# Exploring a minibinder's interface with a YtkA-like domain

The target is a YtkA-like domain-containing protein.

Target sequence: MKYKVCTVVALALMFTSCGGGSGSPRDGVHNRGGANAFNTSLVAEDVIADVTVEPARVGEVIIHMEFAPPGGKLEQVESVTGNLVPSDPSLSVLVLWFEKSGVNHFHYDVSVPTPGEWTLEFDAVLADGTAALYTTKVNFDS

Starting binder: GDEELKERVLRLFRRLAPEDDEMYNEFEEALSDYKVSEEALEYVINFLEAFEEAEDYDPEYRGYSLQSMFRIALKRIEHDAEKNQ

Backbone model:
């Protein structure tokens, strides 16, 4: 079976001031206080997944995903499930049951127990039954 | 032409985030700095119009979605420019 591997778009290293100019959270977002956030965009099955992990630190974290198809029309993503996989294999995987909060927006609240590099893996089931698989590494600060 | 599509994109940003001058200016700069194909501009227009018309976004999370959609749109413009020497 061939991996339908996510292509990490080179922009992932833009970093830093993601959000562009310290535009504090726009209307309708929760206060993120001095907490850092991780943002990246991934591509699988020609569908972009824009991922936000907030804050990217140990403790209570929210993970947001927005999906965008290549044709520009919103494609209905039916469901998303995933895992946060710790670098230390003796630690438990956290199963992520993403909840839909918009036509192509999903989120999940999770408690991250230890700092360091974790792997976020998730699969999105598209309206046509195709599964798009994504993976990225996320560093959680202490 | 291209200028008409760019103006549509900017009007969409202003409609979707009327108080976010920073995001608008960032996108305006990207459209000025990069040579952007008609295809990429049409993608961004279709994408943002679909978001504007969508009825099932939870109000609590709409701000997160809007920020993500702006990042996606900007990324598409930048990627297109890298492809078009």
């Amino acid at each position: 079976m061939k991996y339908k591997v996510c292509t990490v778009v080179a922009l992932a290293l833009m970093f830093t001031s993601c959000g562009g100019g310290s535009g504090s959270p726009r209307d309708g977002v929760h206060n993120r206080g001095g907490a850092n956030a991780f943002n990246t965009s991934l591509v699988a099955e020609d569908v972009i997944a824009d991922v936000t992990v907030e804050p990217a630190r140990v403790g209570e974290v929210i993970i947001h995903m927005e999906f965008a198809p290549p044709g520009g029309k919103l494609e209905q993503v039916e469901s998303v499930t995933g895992n946060l996989v710790p670098s230390d294999p003796s630690l438990s995987v956290l199963v992520l049951w993403f909840e839909k909060s918009g036509v192509n927006h999903f989120h999940y609240d999770v408690s991250v127990p230890t700092p360091g590099e974790w792997t976020l893996e998730f699969d999105a089931v598209l309206a046509d039954g195709t599964a798009a698989l994504y993976t990225t590494k996320v560093n959680f600060d202490s | 032409g291209d200028e008409e599509l760019k103006e549509r994109v900017l009007r969409l940003f202003r409609r979707l985030a009327p108080e976010d001058d920073e995001m608008y200016n960032e996108f305006e700069e990207a459209l000025s700095d990069y040579k952007v194909s008609e295809e990429a501009l049409e993608y961004v227009i279709n994408f943002l119009e679909a978001f504007e018309e969508a009825e099932d976004y939870d109000p609590e999370y709409r701000g997160y979605s809007l920020q993500s959609m702006f990042r996606i749109a900007l990324k598409r413009i930048e990627h297109d420019a890298e492809k078009n020497q």

All structures and binding outcomes here are computer predictions rather than measurements.

## The target's 69–75 loop and nearby strands

The first variant, N25R/F47Y/A50S/H79I, was predicted to improve binding. On binder helix 3, Y47 lay against target A68, G72 and L74 as phenylalanine had, though without the backbone hydrogen bond to G72. S50 kept alanine's contact with target L74 and added K73. On helix 4, I79 grazed target V43 and I48, where histidine had found no steady partner, while position 25 on helix 2 stayed out of contact. The binder also shifted, bringing its F51 against target L74. Fuller coverage of that leucine may have helped, but no single swap can take the credit. All four were carried forward.

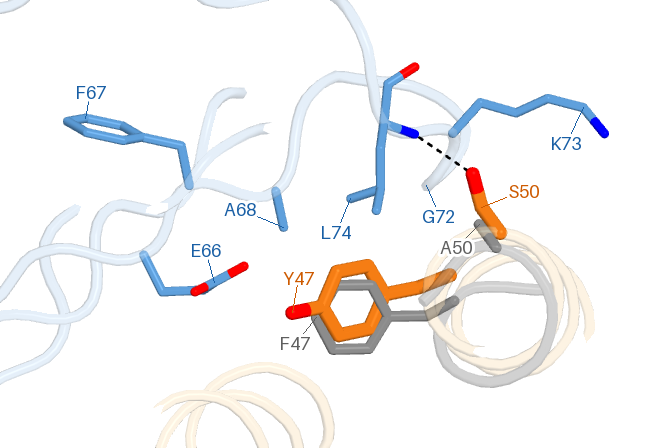
F47Y/A50S near target A68, G72, K73 and L74, with old side chains gray, new ones orange and target residues blue. Only one of the repeated predictions is pictured each time, with dashes for its possible hydrogen bonds; the text goes by what most predictions agree on, which may be fewer bonds.

Y34F/K75Q ranked about level with the best design so far. Binder loop position 34 had no lasting contact in either form. On helix 4, K75 had rested against target S41 and I48, whereas glutamine hydrogen-bonded to S41. New hydrogen bonds from binder Y64 and R71 to target E54 and N39 may have offset the lost packing. Neither swap was kept.

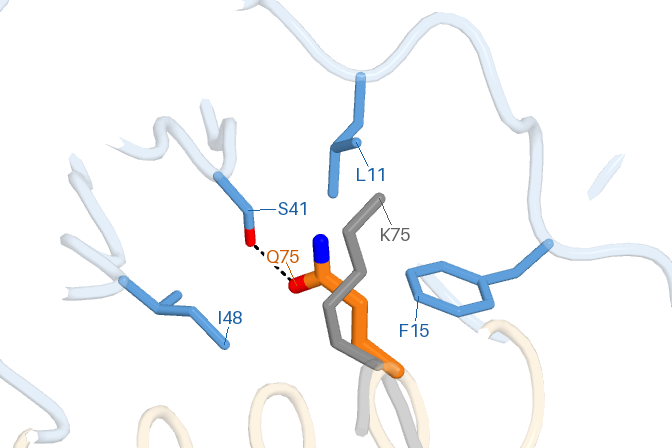
K75Q beside target S41 and I48.

Y43W was predicted to stabilize the complex. The helix 3 tyrosine had covered target P70, G71 and G72 and hydrogen-bonded to the backbone of A68 and P69. Tryptophan covered the same stretch, leaned on A68 and bonded to the P70 backbone instead. Glycines leave a loop's backbone exposed, which probably suits a broad ring carrying a hydrogen-bond donor. W43 joined the best design so far.

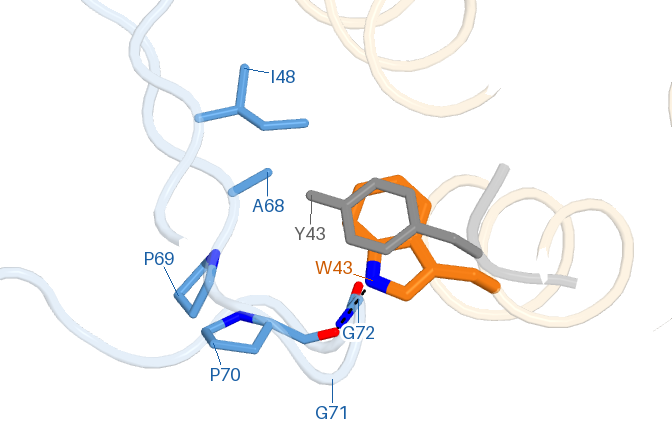
Y43W beside target A68, P69, P70, G71 and G72.

## The target's strand face and the helices around it

S50P/Y57F/Q67R/R71Y ranked far worse. On binder helix 4, R71 had formed a salt bridge with target D50 and a hydrogen bond with T52; tyrosine made neither and lay against target R32. In the binder loop, F57 lacked the hydroxyl that could bond to target E66, and it also lost contact with H105. Binder P50 only brushed target L74, and position 67 traded target H30 for glancing contacts with R32 and G33. Lost polar pairings and a proline straining helix 3 are both plausible causes.

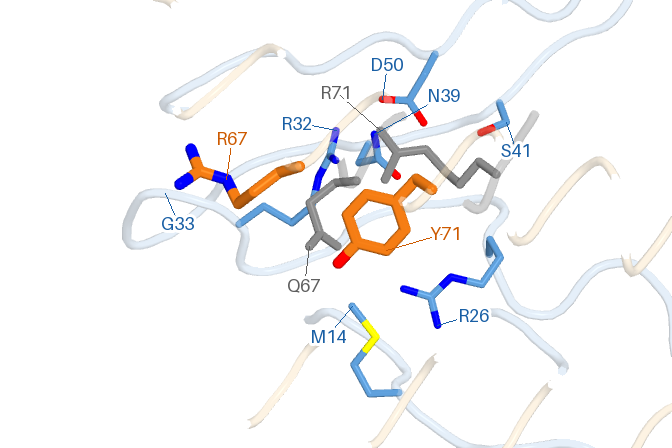
Q67R/R71Y with target R32, G33, N39 and D50.

D20L/F70Y was superior by the score. Neither binder position, 20 in a loop or 70 on helix 4, touched the target steadily before or after. The pose shifted, but the contacts do not explain the gain. Both swaps were carried forward.

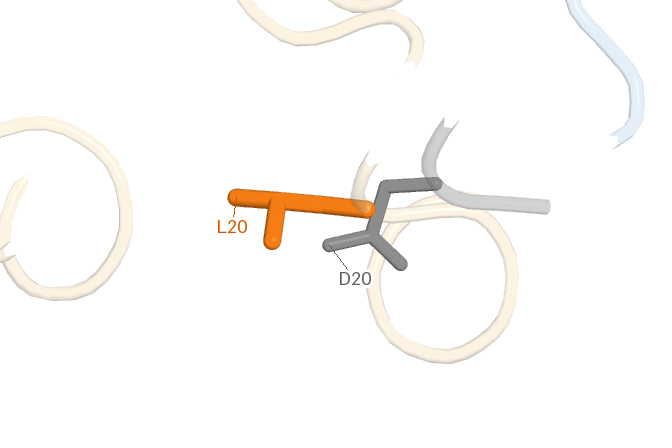
D20L, with no target residue close enough to draw.

E4F/P18I/D58R/I72V was predicted to bind far worse. I72 on helix 4 had spanned target I48, D50, E66 and A68, while the shorter valine reached only I48 and D50. Binder loop residue 58 lost its backbone hydrogen bond to target S101, and binder Y57 no longer pressed on target E66. Binder positions 4 and 18 remained off the interface. Looser packing and a displaced loop may both have contributed.

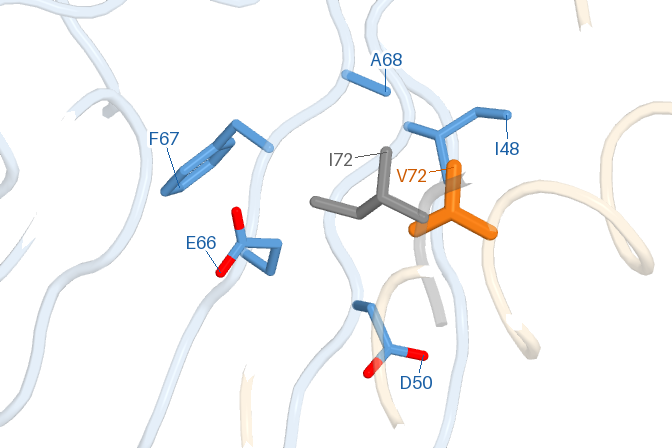
I72V among target I48, D50, E66 and A68.

S65H was predicted to impair binding. Like serine, this helix 4 histidine hydrogen-bonded to target E66 and H105, and it also leaned on H105. However, binder F51, Y57 and D58 lost their packing against target L74, E66 and S101, respectively. The larger side chain seems to have kept its own partners at its neighbors' expense.

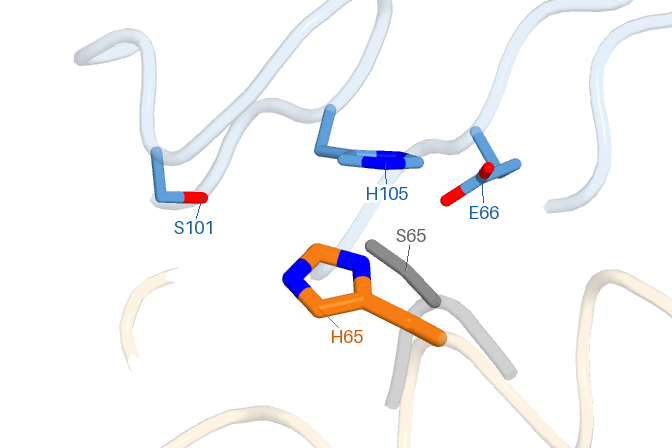
S65H near target E66, S101 and H105.

Y64H left predicted binding essentially unchanged. The helix 4 tyrosine had hydrogen-bonded to target E54 and rested on the target's own H64. Histidine did both and added a hydrogen bond to that target histidine, suggesting that either polar ring fits. The best design so far retained tyrosine.

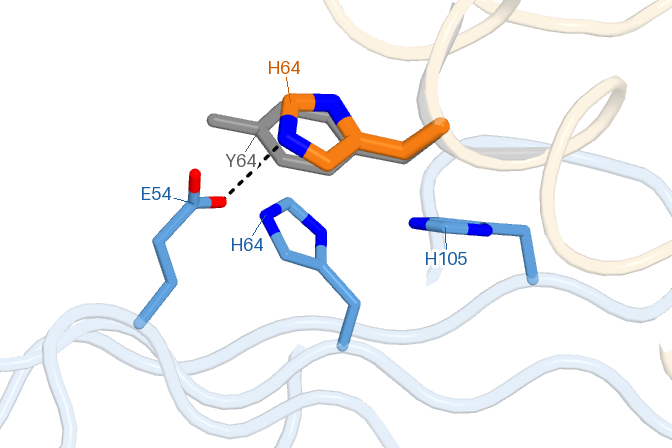
Binder Y64H near target E54, H64 and H105.

R8V/R14L/D58I/S68R was far inferior by the score. On helix 4, S68 had hydrogen-bonded to target D50. Arginine bonded to target T52 instead and reached H64, forming no salt bridge despite lying against acidic D50 and E66. Binder I58 still touched target S101 but lacked the backbone bond, and the helix 1 positions had no steady contacts. Crowding at 68 or the loosened loop could account for the drop.

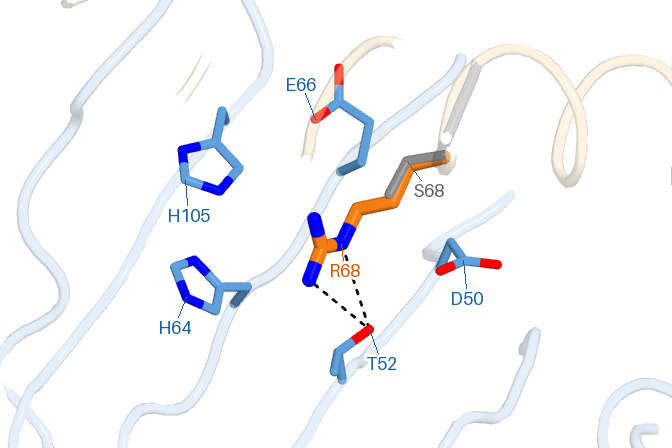
S68R among target D50, T52, H64 and E66.

R11E/D56E/Y64R/S65H was predicted to destabilize the complex greatly. Binder R64 gained a salt bridge with target E54, and loop position 56 no longer sat near the like charge of target E75. Against that, binder H65 bonded to target H105 but not E66, Y57 lost packing on target E66 and V103, and D58 lost its backbone bond to target S101. Binder position 11 stayed out of contact. Better charge pairing apparently could not make up for the disturbed loop.

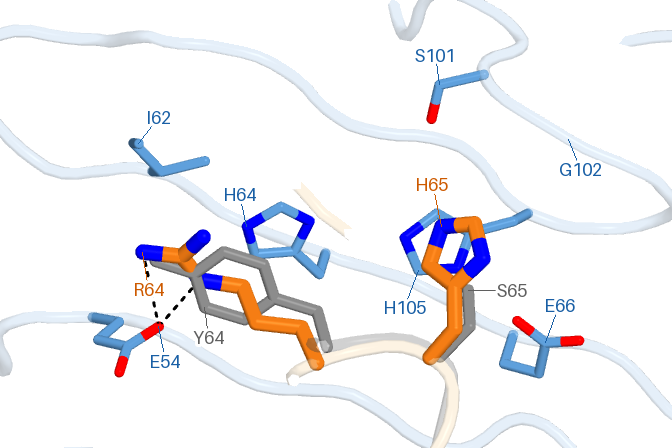
Y64R/S65H with target E54, H64, E66 and H105.

R8I/S68V also ranked far worse. Binder position 8 again had no steady partner. V68 still lay against target D50 and E66, but had no hydroxyl to bond to D50, and binder Y57 lost packing on target E66 and H105. Both replacements of S68 removed the D50 bond, suggesting that a small donor suits this acidic spot, although neither was tested alone.

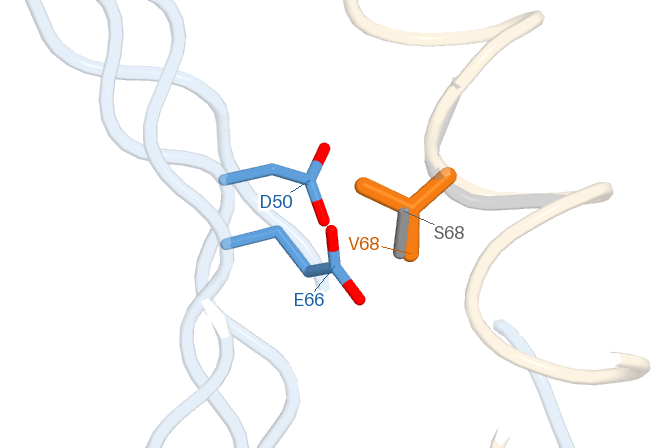
S68V beside target D50 and E66.

R11E/Y47F/Y57E/Y64R was predicted to impair binding severely. Binder F47 preserved the contacts with target A68, G72 and L74, R64 again paired with target E54, and position 11 remained uninvolved. E57, however, lost all of tyrosine's contacts with target E66, G102, V103 and H105, and binder D58 let go of target S101. Replacing a ring with a negative charge near target E66 is the likeliest cause, though it was not isolated.

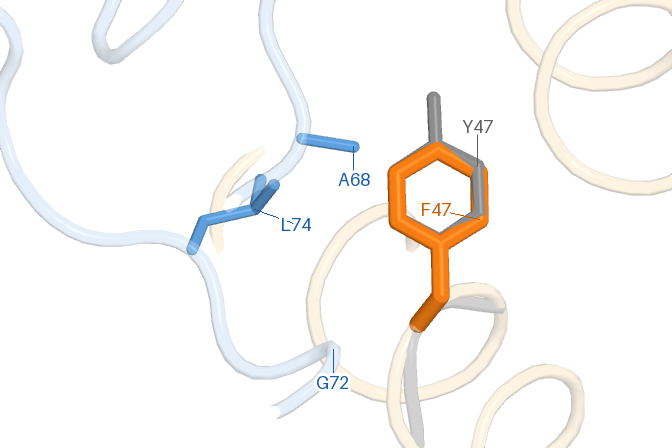
Y47F beside target A68, G72 and L74.

K75Q, this time alone, was predicted to bind far worse. Lysine had stretched across target S41 and I48, whereas glutamine merely skimmed S41, and binder Y64 lost its bond to target E54. In the earlier, neutral variant, Q75 had hydrogen-bonded to S41 and Y64 had gained the E54 bond. The cost of this swap therefore appears to depend on the surrounding sequence and pose.

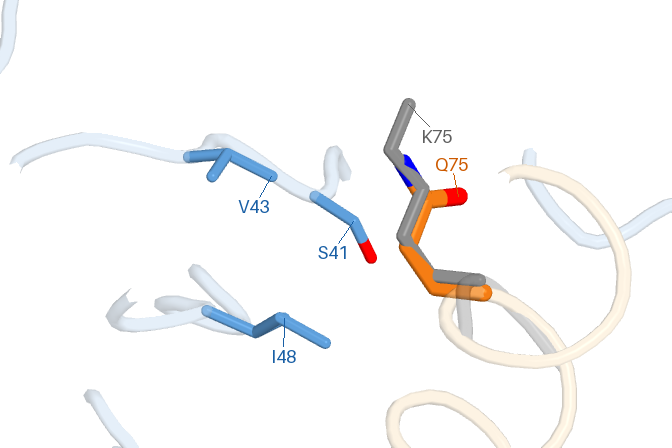
K75Q near target S41, V43 and I48.

## Behind the interface: helix 1 and its loop

R11M/P18D ranked worse. Neither binder position, on helix 1 or in the following loop, held a target contact before or after. The pose moved, but the contacts offer no explanation.

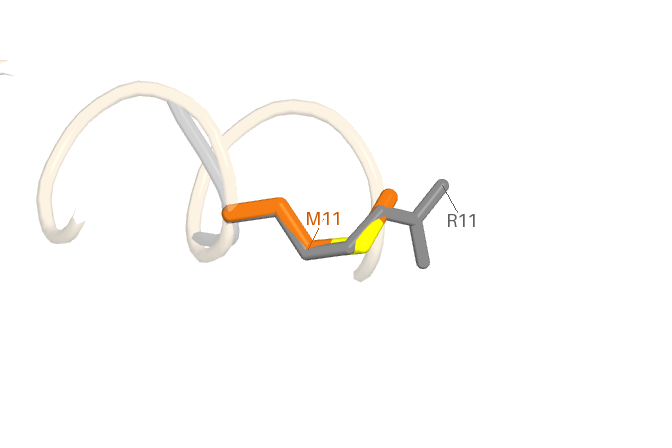
R11M, with no target residue near enough to show.

L10V was inferior by the score. Neither side chain at this helix 1 position engaged the target, yet binder Y64 lost its hydrogen bond to target E54. Valine is smaller and less favorable in helices than leucine, so an indirect effect through the binder's fold is possible.

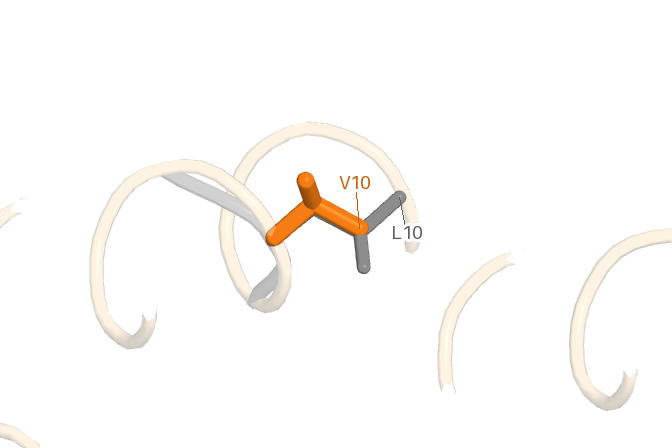
L10V, with no target residue within drawing range.

## Helix 4 over target I48 and D50

R14K/E49F/R71L/I72N was predicted to destabilize the complex sharply. Binder L71 still touched target D50 but could form neither arginine's salt bridge nor its bond to T52. N72 bonded to the backbone of target E66 and kept A68, while giving up isoleucine's contacts with I48 and D50. Binder positions 14 and 49 had no steady partners. The variant probably suffered from putting a nonpolar residue at a charged site and a polar one at a packing site.

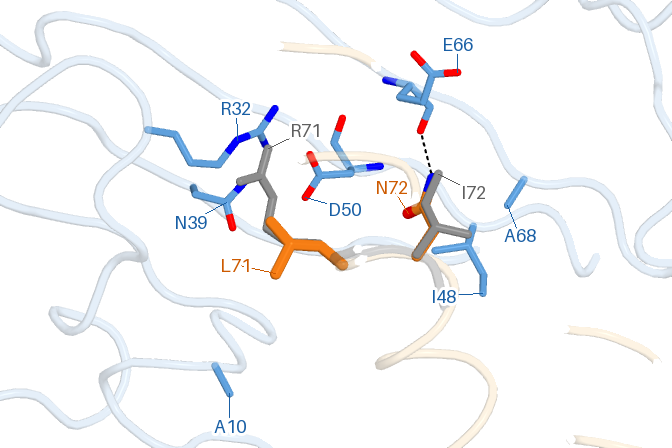
R71L/I72N with target N39, I48, D50, E66 and A68.

I72F ranked far worse. The ring kept all of isoleucine's partners and added target F67, but binder R71 lost its bond to target T52, and binder K75 lost contact with target S41. The extra bulk probably displaced these neighbors, a reminder that more contact at one position need not mean a better overall fit.

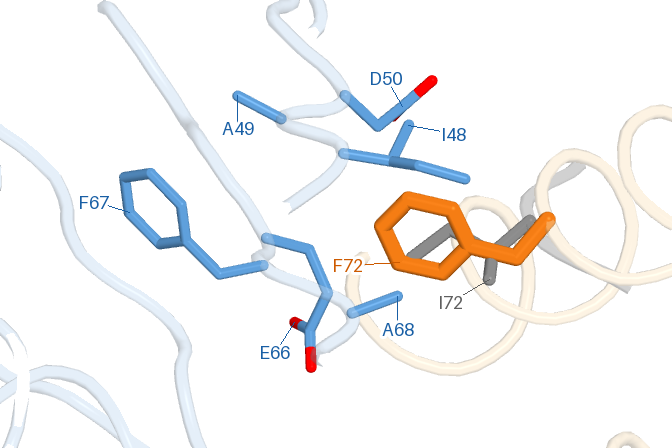
I72F among target I48, D50, E66, F67 and A68.

P18V/R71I was predicted to bind worse. Binder position 18 remained out of contact. I71 lay against target D50, without arginine's salt bridge, its bond to T52 or its contact with N39. Every variant replacing R71 lost the salt bridge and ranked lower, which suggests that the charge matters, although each carried other swaps too.

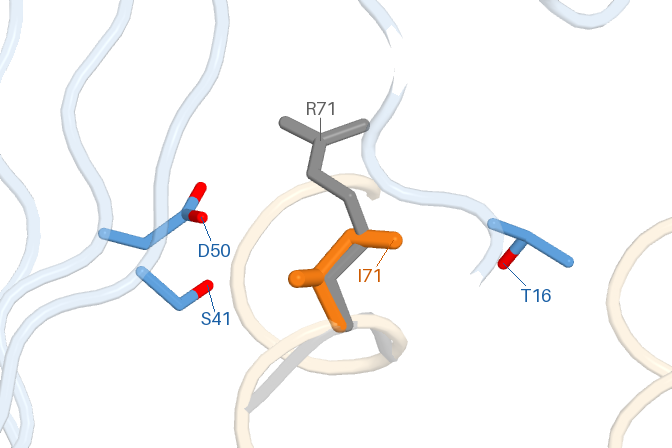
R71I near target S41 and D50.

## The whole interface

The best design overall carried D20L/N25R/Y43W/F47Y/A50S/F70Y/H79I. It ranked far better than the start, and its interface was predicted with confidence.

Final binder: GDEELKERVLRLFRRLAPELDEMYREFEEALSDYKVSEEALEWVINYLESFEEAEDYDPEYRGYSLQSMYRIALKRIEIDAEKNQ

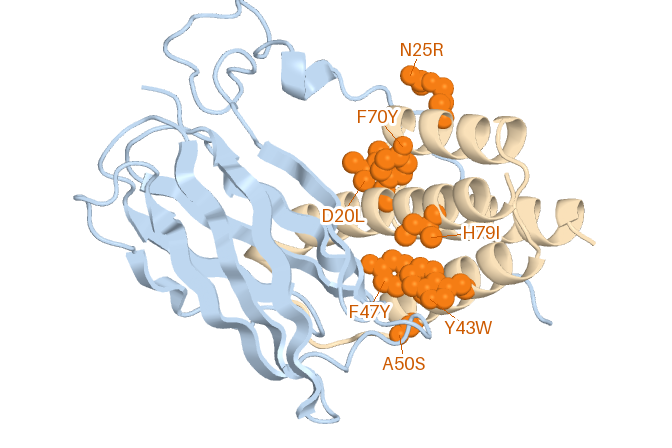
The final complex, with the target pale blue, the binder pale orange and side chains that differ from the start as orange spheres.

The predictions favor aromatic cover over the target's A68–L74 stretch, supplied by binder W43, Y47 and F51, with Y43W the only gain traced to a single swap. In the binder loop, they favor a tyrosine at 57 bonded to target E66, and a backbone at 58 positioned to pair with target S101. Binder Y61, which bonded to target H107, was never varied.

Along binder helix 4, they favor a polar ring at 64, small hydrogen-bonding residues at 65 and 68, and arginine at 71 facing target D50 and T52. Position 72 appears to need a nonpolar side chain of isoleucine's size, and lysine was preferred at 75 in the final sequence. The predictions argue against added bulk at 65, 68 or 72, an acid at 57, and loss of the polar pairings with target D50 and E66. They also call for care away from the interface, where swaps moved the ranking in both directions.